The target was a DUF2190 family protein from Nostoc, or possibly one domain of it, and the binder was a nanobody of 126 residues.

Target sequence: MAISYQAQSTVAGVQRAPGYLTVTTAGSIAAGAKSVFIYNAGTKNGIVLGANIVPGQGLSWETTGNDTIGAIAYDPTKDAAATATGTTFWISSLS

Starting binder sequence: QVQLQESGGGLVAAGGSLRLSCAASGNISSIRLTGWYRQAPGKERELVASINRNGLPLYADSVKGRFTISRDNAKNTVYLAMASLKPEDTAVYYCAAWRGYLGGISLVILSEPDYWGQGTQVTVSS

This is the structural model for those sequences.
């Protein structure tokens, strides 16, 4: 079971407890997070913001002040060449 | 260069707790992510937890709910509080650190940290 985390775009700057997700389907992290971390914990490529994320790679978004992160699209079901893959992302985020 | 010094390992009974520390020194301003790996005998090194400079943690599924990673920026130290320990948590625990990309986004290969500590043994007896 995959659970998507989404922050309300109108609630920028409100801190919440970190959200944790293990996902195997495409989705998006809504704009407004203070920090996001996406890690490819599987064995095949997936996509974050249109770019391949290989097994063992992660992306960590950090902000300062009142800045927030825009929406982040992810898809662990295929690679950037649209080849079906099937990996697992671990996602954490802080609002 | 960056040096990472682990401490807090030891022998503990199943169900017990330990807290590991990783103190960073040297040119630490470039570090954006710090975390812990572990390696059990005959196994590959595996990610346990990491934490970025905003304090956002990431945990392996095998330790969620039992382990807590945290940081003390004033001491340049990252901690791993381990509770409800099981014999399968027995391993050498390594502190690891990754340099960040400028502009607030870090692309990291978590299996390839830029810096490693020397390791500290954790043994959980049944």
């Amino acid at each position: 079971m995959a659970i998507s985390y989404q922050a309300q775009s109108t609630v920028a700057g409100v801190q919440r407890a970190p959200g944790y997700l293990t996902v195997t389907t495409a989705g998006s992290i809504a704009a407004g997070a203070k920090s996001v971390f996406i890690y490819n914990a599987g064995t095949k490529n997936g996509i974050v913001l249109g770019a391949n994320i290989v097994p063992g790679q992660g992306l960590s978004w950090e902000t300062t002040g009142n800045d927030t992160i825009g929406a982040i699209a992810y898809d662990p079901t295929k690679d950037a060449a649209a080849t079906a893959t099937g990996t697992t992302f671990w996602i954490s985020s802080l609002s | 260069q960056v040096q990472l010094q682990e401490s807090g390992g030891g022998l503990v009974a199943a169900g017990g707790s330990l807290r590991l520390s990783c103190a960073a020194s040297g040119n630490i301003s470039s570090i954006r992510l710090t975390g812990w790996y572990r390696q059990a005998p005959g196994k590959e090194r595996e990610l346990v937890a990491s934490i970025n400079r905003n304090g956002l943690p990431l945990y392996a599924d095998s330790v969620k709910g039992r382990f807590t990673i945290s940081r003390d920026n004033a001491k340049n130290t990252v901690y791993l509080a381990m509770a409800s320990l099981k014999p399968e948590d027995t391993a050498v625990y390594y502190c690891a650190a990754w340099r960040g990309y400028l502009g607030g986004i870090s692309l990291v290969i978590l299996s390839e940290p830029d810096y490693w500590g020397q390791g500290t043994q954790v043994t959980v007896s049944s």

The site lay mainly on β-strands, where the target presented aromatic side chains (Tyr20, Phe37, Tyr39 and Trp90) alongside a polar region comprising Ser35, Ser60 and the loop residue Glu62. Residues are numbered sequentially along each chain, not by an antibody scheme. All structures and effects on binding were computed, and none was measured. Each variant was built on and compared with the reference, the best design up to that point, initially the starting binder.

## Variant 1

Asn54His/Tyr59Trp altered the binder's CDR2. Asn54 had rested against target Ser35 and Glu62 and hydrogen-bonded to the Thr63 backbone, while Tyr59 lay on target Tyr20. Introducing the pair was predicted to lower binding sharply. No reliable complex emerged. Both replacements were larger and may have fitted poorly, but their effects could not be separated.

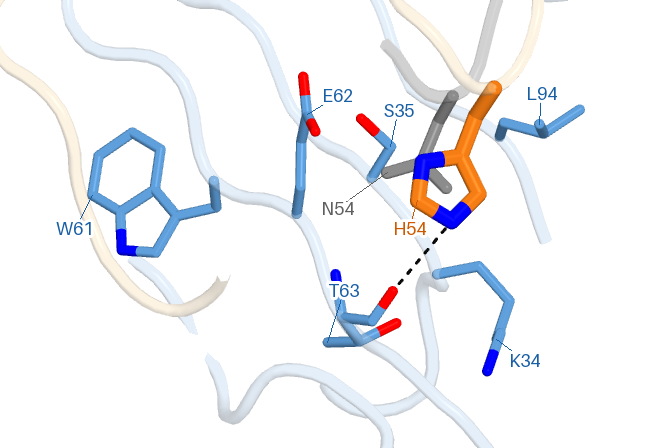
Asn54His near target Ser35, Glu62 and Thr63, with the old side chain gray, the new one orange and target residues blue. Dashes in these pictures mark polar contacts in a single prediction; the text follows the consensus of the predictions, so the two can differ.

## Variant 2

Leu33Val/Leu58Tyr replaced two binder leucines that touched target Phe37, one in CDR1 and one in CDR2. Leu58 also reached target Tyr39, Trp90 and Ile91. Relative to the reference, the variant was expected to bind far worse. Its position on the target was uncertain; valine may have been too short, tyrosine too bulky, or both.

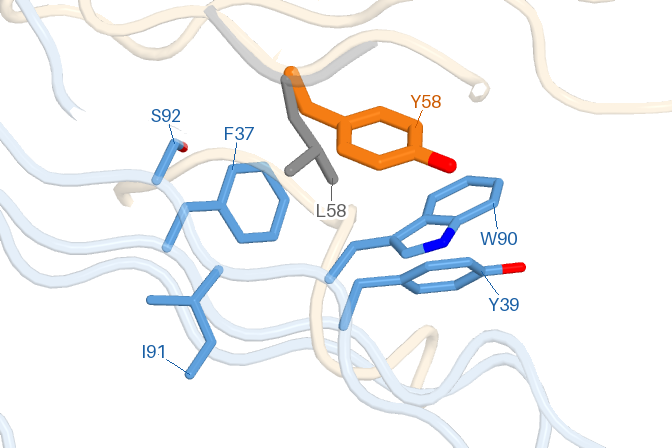
Leu58Tyr, laid onto the earlier design's pose, with target Phe37, Tyr39, Trp90 and Ile91.

## Variant 3

Leu58Ala shortened the binder side chain lying among target Phe37, Tyr39, Trp90 and Ile91. After this swap, the binder was predicted to hold much more loosely, and it could not be placed with confidence. A methyl group presumably covered too little of this hydrophobic patch.

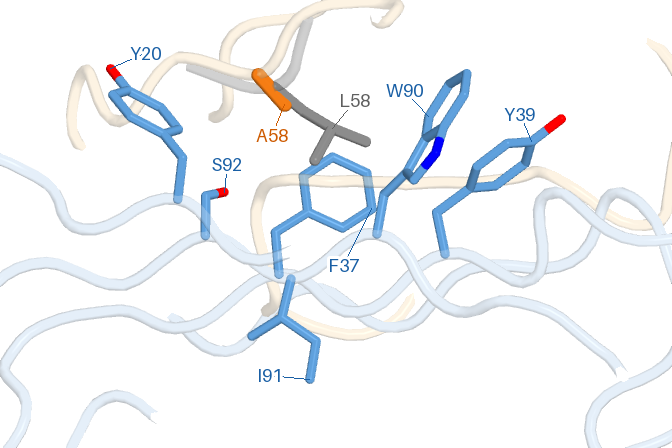
Leu58Ala, laid onto the earlier design's pose, with target Phe37, Tyr39, Trp90 and Ile91.

## Variant 4

Leu58Val/Gly104Lys changed the same leucine and a CDR3 glycine that had only grazed target Glu62. When both were introduced, modelled binding was weakened. Val58 retained only target Phe37, while Lys104 met target Asp67 and formed a backbone hydrogen bond with Thr64. Binder Leu33 and Asn52 also lost contacts. The additions apparently failed to offset the losses.

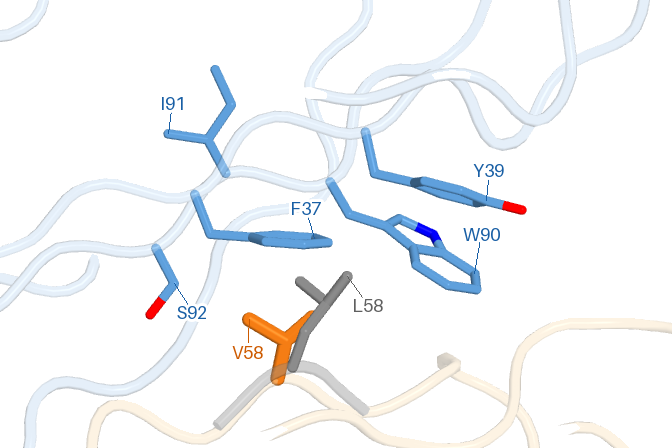
Leu58Val with target Phe37, Tyr39, Trp90 and Ile91.

## Variant 5

In Arg32Lys/Leu56Ile/Pro57Gln, the binder's original arginine had formed a salt bridge with target Glu62. Leu56 had spanned target Ser35 to Phe37 and Ser92 to Leu94, and Pro57 had contacted target Pro18 and Tyr20, its backbone bonding to Ser92. Introducing these swaps was computed to lower binding greatly, leaving no dependable pose. Branching at position 56 or loss of proline's rigidity may have disturbed CDR2, although no swap was isolated.

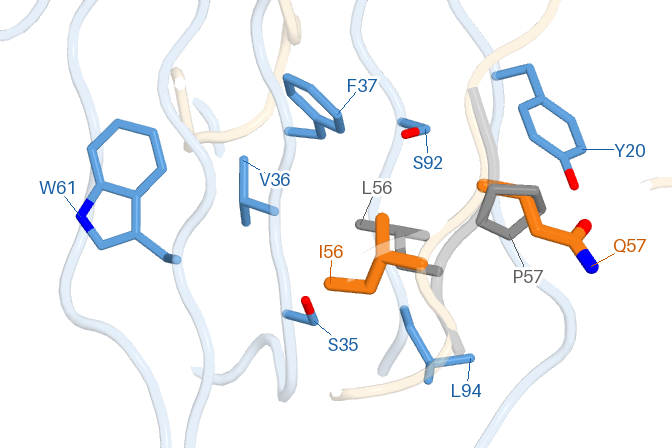
Leu56Ile/Pro57Gln, laid onto the earlier design's pose, with target Tyr20, Ser35, Phe37 and Ser92.

## Variant 6

Leu58Val/Ile105Ser/Val108Tyr combined shortening of the leucine on the aromatic patch with two CDR3 swaps. Binder Ile105 and Val108 had merely brushed target Trp61 and Gly58, respectively. Relative to the reference, predicted binding was better, and all three swaps were carried forward.

Val58 again reached only target Phe37, and Ser105 remained peripheral. Tyr108, however, lay against target Glu62 and made a backbone hydrogen bond with Ser60. Closer pairing of CDR3 with this strand plausibly explained the gain, though no single swap could be credited.

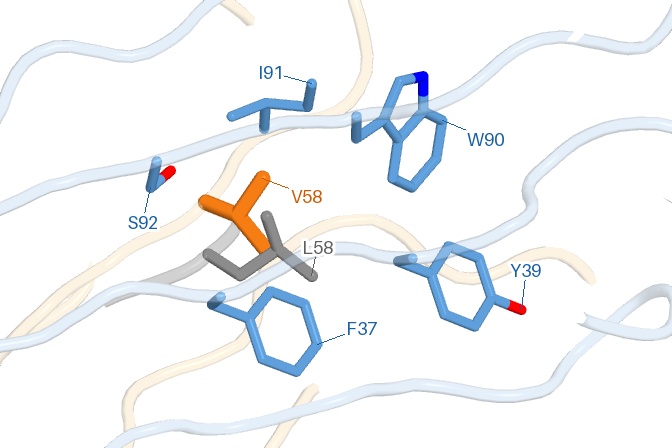
Leu58Val beside target Phe37, Tyr39, Trp90 and Ile91.

## Variant 7

Ser105Gly/Leu107Val/Ser111Thr altered CDR3. Binder Leu107 had rested on target Leu59 and Trp61, whereas Ser105 skimmed target Trp61 and Ser111 skimmed Gly56 and Gln57. After these swaps, the binder was expected to bind much more loosely. All three positions kept their partners, so the contacts did not explain the decline.

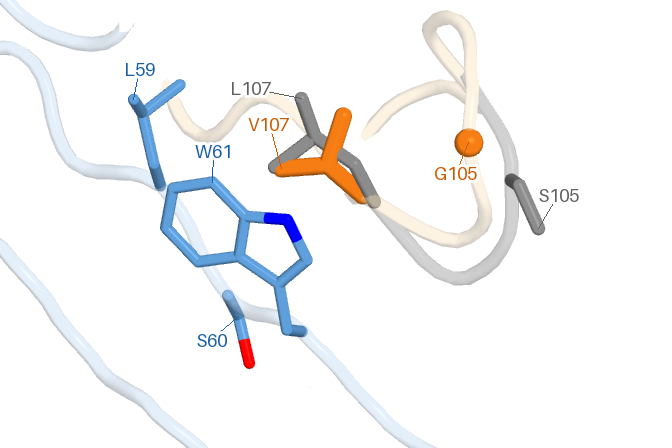
Leu107Val/Ser105Gly with target Leu59, Ser60 and Trp61.

## Variant 8

Leu56Ile/Leu107Ile exchanged two binder leucines for their isomer. Leu56 had lain across the target strands bearing Phe37 and Ser92, and Leu107 against target Leu59 and Trp61. When both were introduced, predicted binding was severely weakened and no credible pose remained. Hydrophobicity was conserved, suggesting that branching next to the backbone was unsuitable at one or both positions.

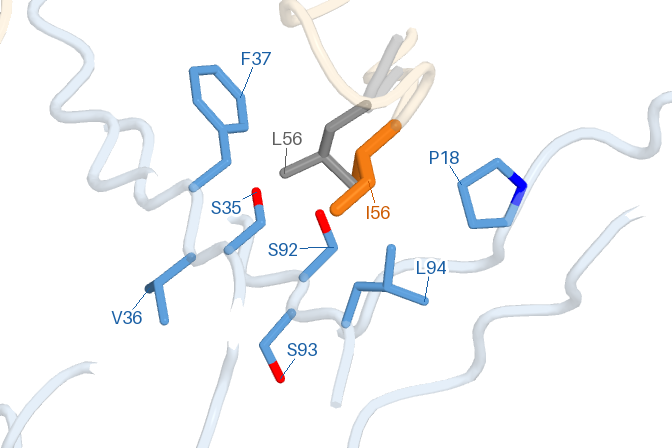
Leu56Ile with target Ser35, Val36, Phe37, Ser92 and Leu94.

## Variant 9

Asn54Thr/Ser106Gly/Leu107Ser affected both CDR2 and CDR3. Binder Asn54 had contacted target Ser35 and Glu62, Ser106 had hydrogen-bonded to the Glu62 backbone, and Leu107 had covered target Leu59 and Trp61. Introducing the three was predicted to lower binding greatly, and the complex was not reliably modelled. Lost hydrophobic cover and a more flexible CDR3 were possible causes.

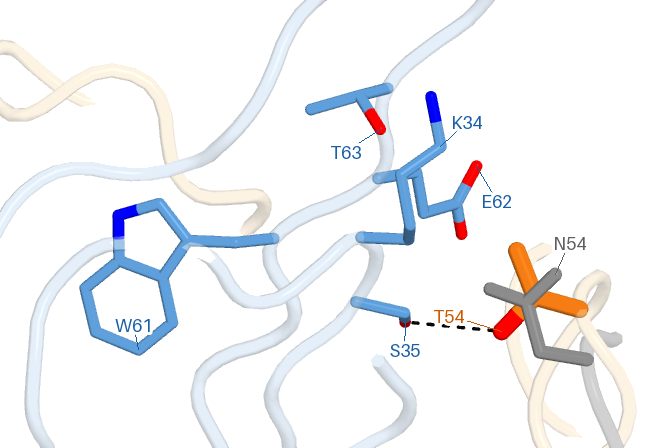
Asn54Thr with target Ser35, Glu62 and Thr63.

## Variant 10

Val58Leu restored the binder's original residue where valine had touched only target Phe37. Relative to the reference, this variant was computed to bind far better, and it became the new reference. Leu58 reached target Phe37, Tyr39, Trp90, Ile91 and Ser92, probably because its extra carbon let it fill the patch. The gain in variant 6 thus appeared to have come despite the valine.

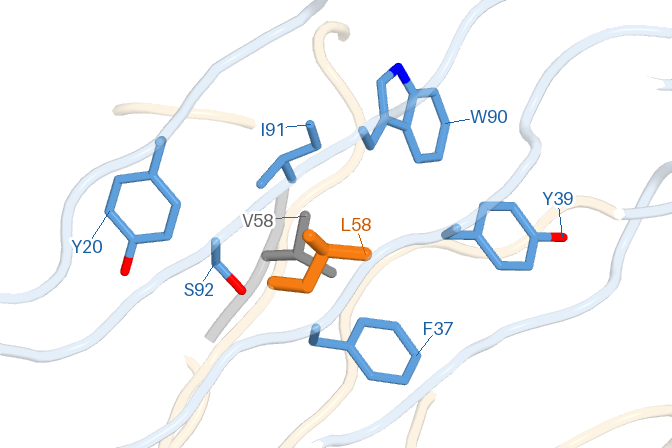
Val58Leu with target Phe37, Tyr39, Trp90, Ile91 and Ser92.

## Variant 11

Tyr108Met replaced the CDR3 residue that lay on target Glu62 and paired with the Ser60 backbone. After the swap, the binder was predicted to bind more loosely. Met108 preserved the backbone bond but not the Glu62 contact, and binder Asn54 lost its hydrogen bond to target Ser35. These losses may have outweighed contacts gained elsewhere.

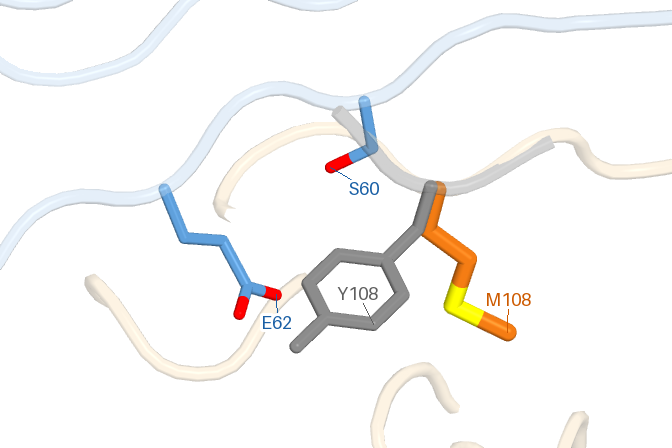
Tyr108Met with target Ser60 and Glu62.

## Variant 12

Tyr108Met/Leu110Phe changed that tyrosine, with its contacts to target Ser60 and Glu62, and also binder Leu110, which had touched target Phe37 and Gly58 and bonded to the Gly58 backbone. When the two were introduced together, modelled binding was improved, and both were carried forward.

Met108 kept only its backbone bond. Phe110 retained the leucine's interactions and extended to target Tyr39 and Leu59. Because methionine alone had been unfavorable, the gain pointed to phenylalanine, whose ring probably covered more of the aromatic surface. Phe110 was not tried with Tyr108.

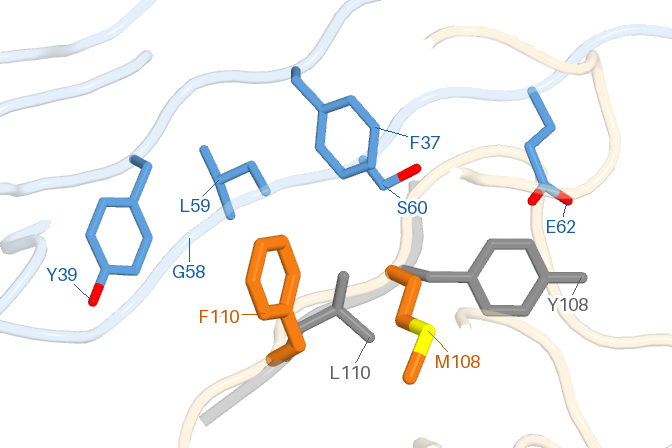
Leu110Phe/Tyr108Met with target Phe37, Tyr39, Gly58, Leu59, Ser60 and Glu62.

## Variant 13

Ile109Leu altered a CDR3 side chain resting on target Gln57 and Leu59. Introducing it was expected to leave binding essentially intact, and the reference was retained. Leu109 had the same partners, suggesting that this position accepted either branching pattern.

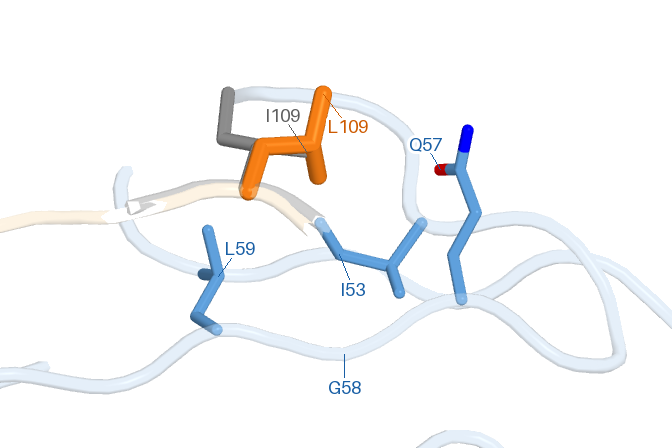
Ile109Leu with target Gln57, Gly58 and Leu59.

## Variant 14

Leu58Tyr, now alone, replaced the binder leucine that contacted target Phe37, Tyr39 and Trp90. Relative to the reference, predicted binding was far worse, with no trustworthy pose. The rigid, hydroxyl-bearing ring was probably too large. Together with the alanine and valine results, this suggested a narrow size preference.

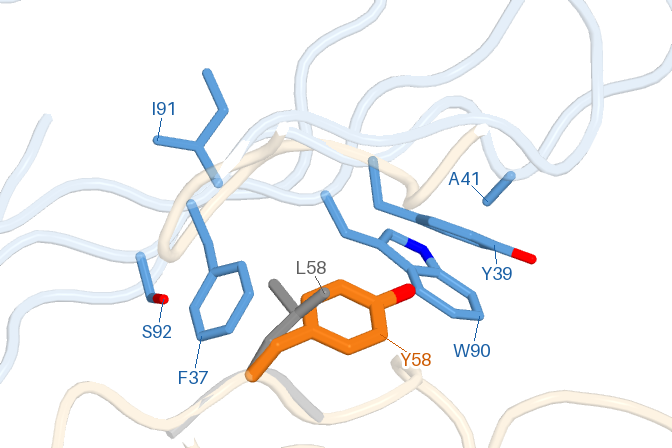
Leu58Tyr, laid onto the earlier design's pose, with target Phe37, Tyr39 and Trp90.

## Variant 15

Arg32Ser/Leu33His changed CDR1, where binder Arg32 had formed a salt bridge with target Glu62 and Leu33 had touched target Phe37. After these swaps, the binder was modelled as binding more loosely. His33 still met Phe37, but Ser32 had no stable partner. Loss of the charge pair was a plausible cause, despite new contacts from binder Ser105 to target Thr63, Thr64 and Asp67, although histidine may also have contributed.

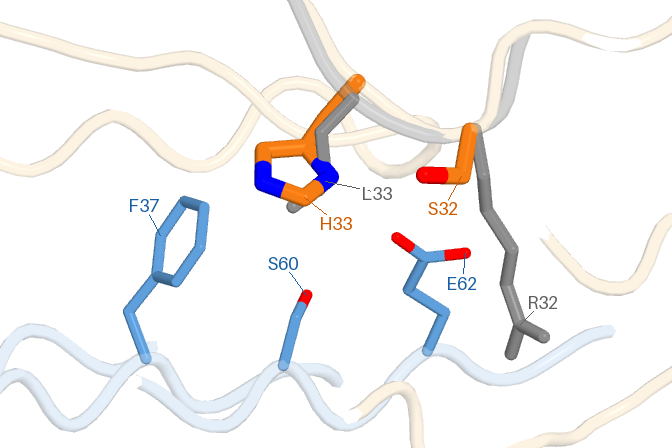
Leu33His/Arg32Ser with target Phe37, Ser60 and Glu62.

## Variant 16

Leu33Phe/Tyr59Trp/Ser106Asp touched all three CDRs. The original binder residues had contacted target Phe37, Tyr20 and the Glu62 backbone, respectively. When the swaps were introduced, computed binding was greatly weakened. Each position kept its partner, and Trp59 added a backbone hydrogen bond with target Tyr20, but binder Pro57 and Lys64 lost their hold on target Tyr20 and Thr22, respectively. Repulsion between Asp106 and target Glu62, or crowding by the larger rings, may have been responsible.

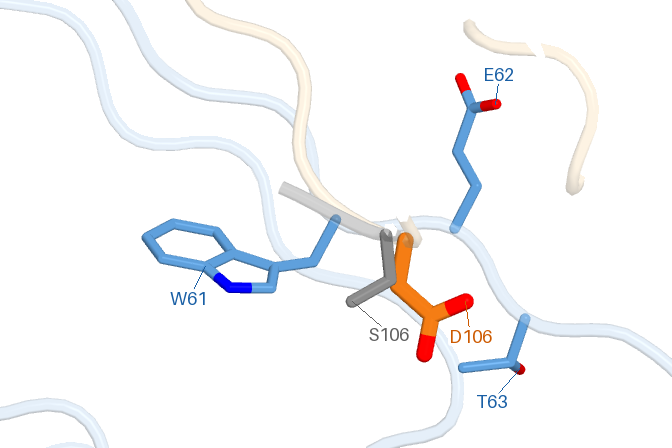
Ser106Asp with target Trp61, Glu62 and Thr63.

## Variant 17

Asn52Ser/Asn54Tyr/Ile109Thr replaced two CDR2 asparagines and the CDR3 isoleucine on target Gln57 and Leu59. Both asparagines had hydrogen-bonded to target Ser35, with Asn52 also bonding to Ser60 and Asn54 to the Thr63 backbone. Introducing the set was predicted to lower binding markedly. Ser52 bonded to target Glu62 instead, Tyr54 lay against target Glu62 and Thr64, and Thr109 kept its partners. Loss of the amide hydrogen-bond network was the likeliest explanation, though it was not isolated.

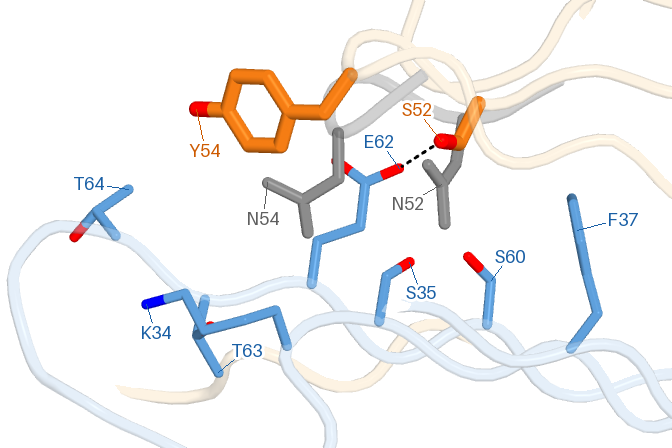
Asn52Ser/Asn54Tyr with target Ser35, Ser60, Glu62, Thr63 and Thr64.

## Final design and target preferences

The best design overall was variant 12, which differed from the start by Ile105Ser/Val108Met/Leu110Phe. Its interface was modelled with confidence, and it was predicted to bind far better than the starting binder.

Final binder sequence: QVQLQESGGGLVAAGGSLRLSCAASGNISSIRLTGWYRQAPGKERELVASINRNGLPLYADSVKGRFTISRDNAKNTVYLAMASLKPEDTAVYYCAAWRGYLGGSSLMIFSEPDYWGQGTQVTVSS

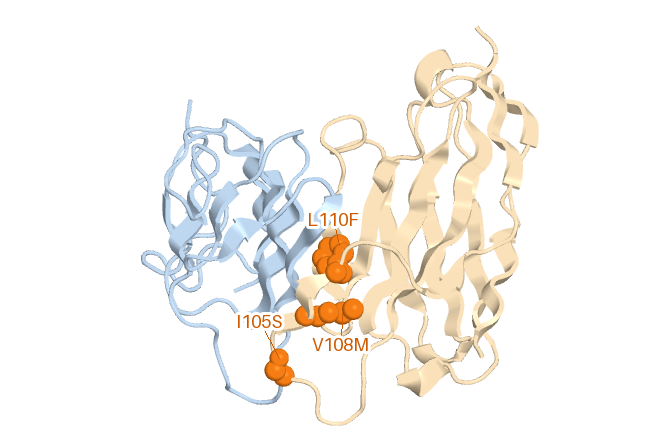
The final complex, with the target pale blue, the binder pale orange and side chains differing from the start as orange spheres.

The predictions favored closely fitted hydrophobic side chains on the target's Phe37, Tyr39 and Trp90 patch. The clearest evidence supported leucine at binder position 58, over alanine, valine or tyrosine, and phenylalanine at 110. They also favored a CDR3 whose backbone paired with the target strand at Gly58, Ser60 and Glu62, through binder positions 110, 108 and 106. Tyrosine was preferred to methionine at 108 in the only direct comparison, and position 109 accepted isoleucine or leucine.

Evidence from combined swaps was less specific, but favored retaining binder Leu56, Pro57 and Leu107 for packing, Arg32 opposite target Glu62, and Asn52 and Asn54 for hydrogen bonds around target Ser35. The features to avoid, each seen only alongside other swaps, were β-branched residues at binder positions 56 and 107, tryptophan at 59, and an acidic side chain at 106 beside the target's glutamate.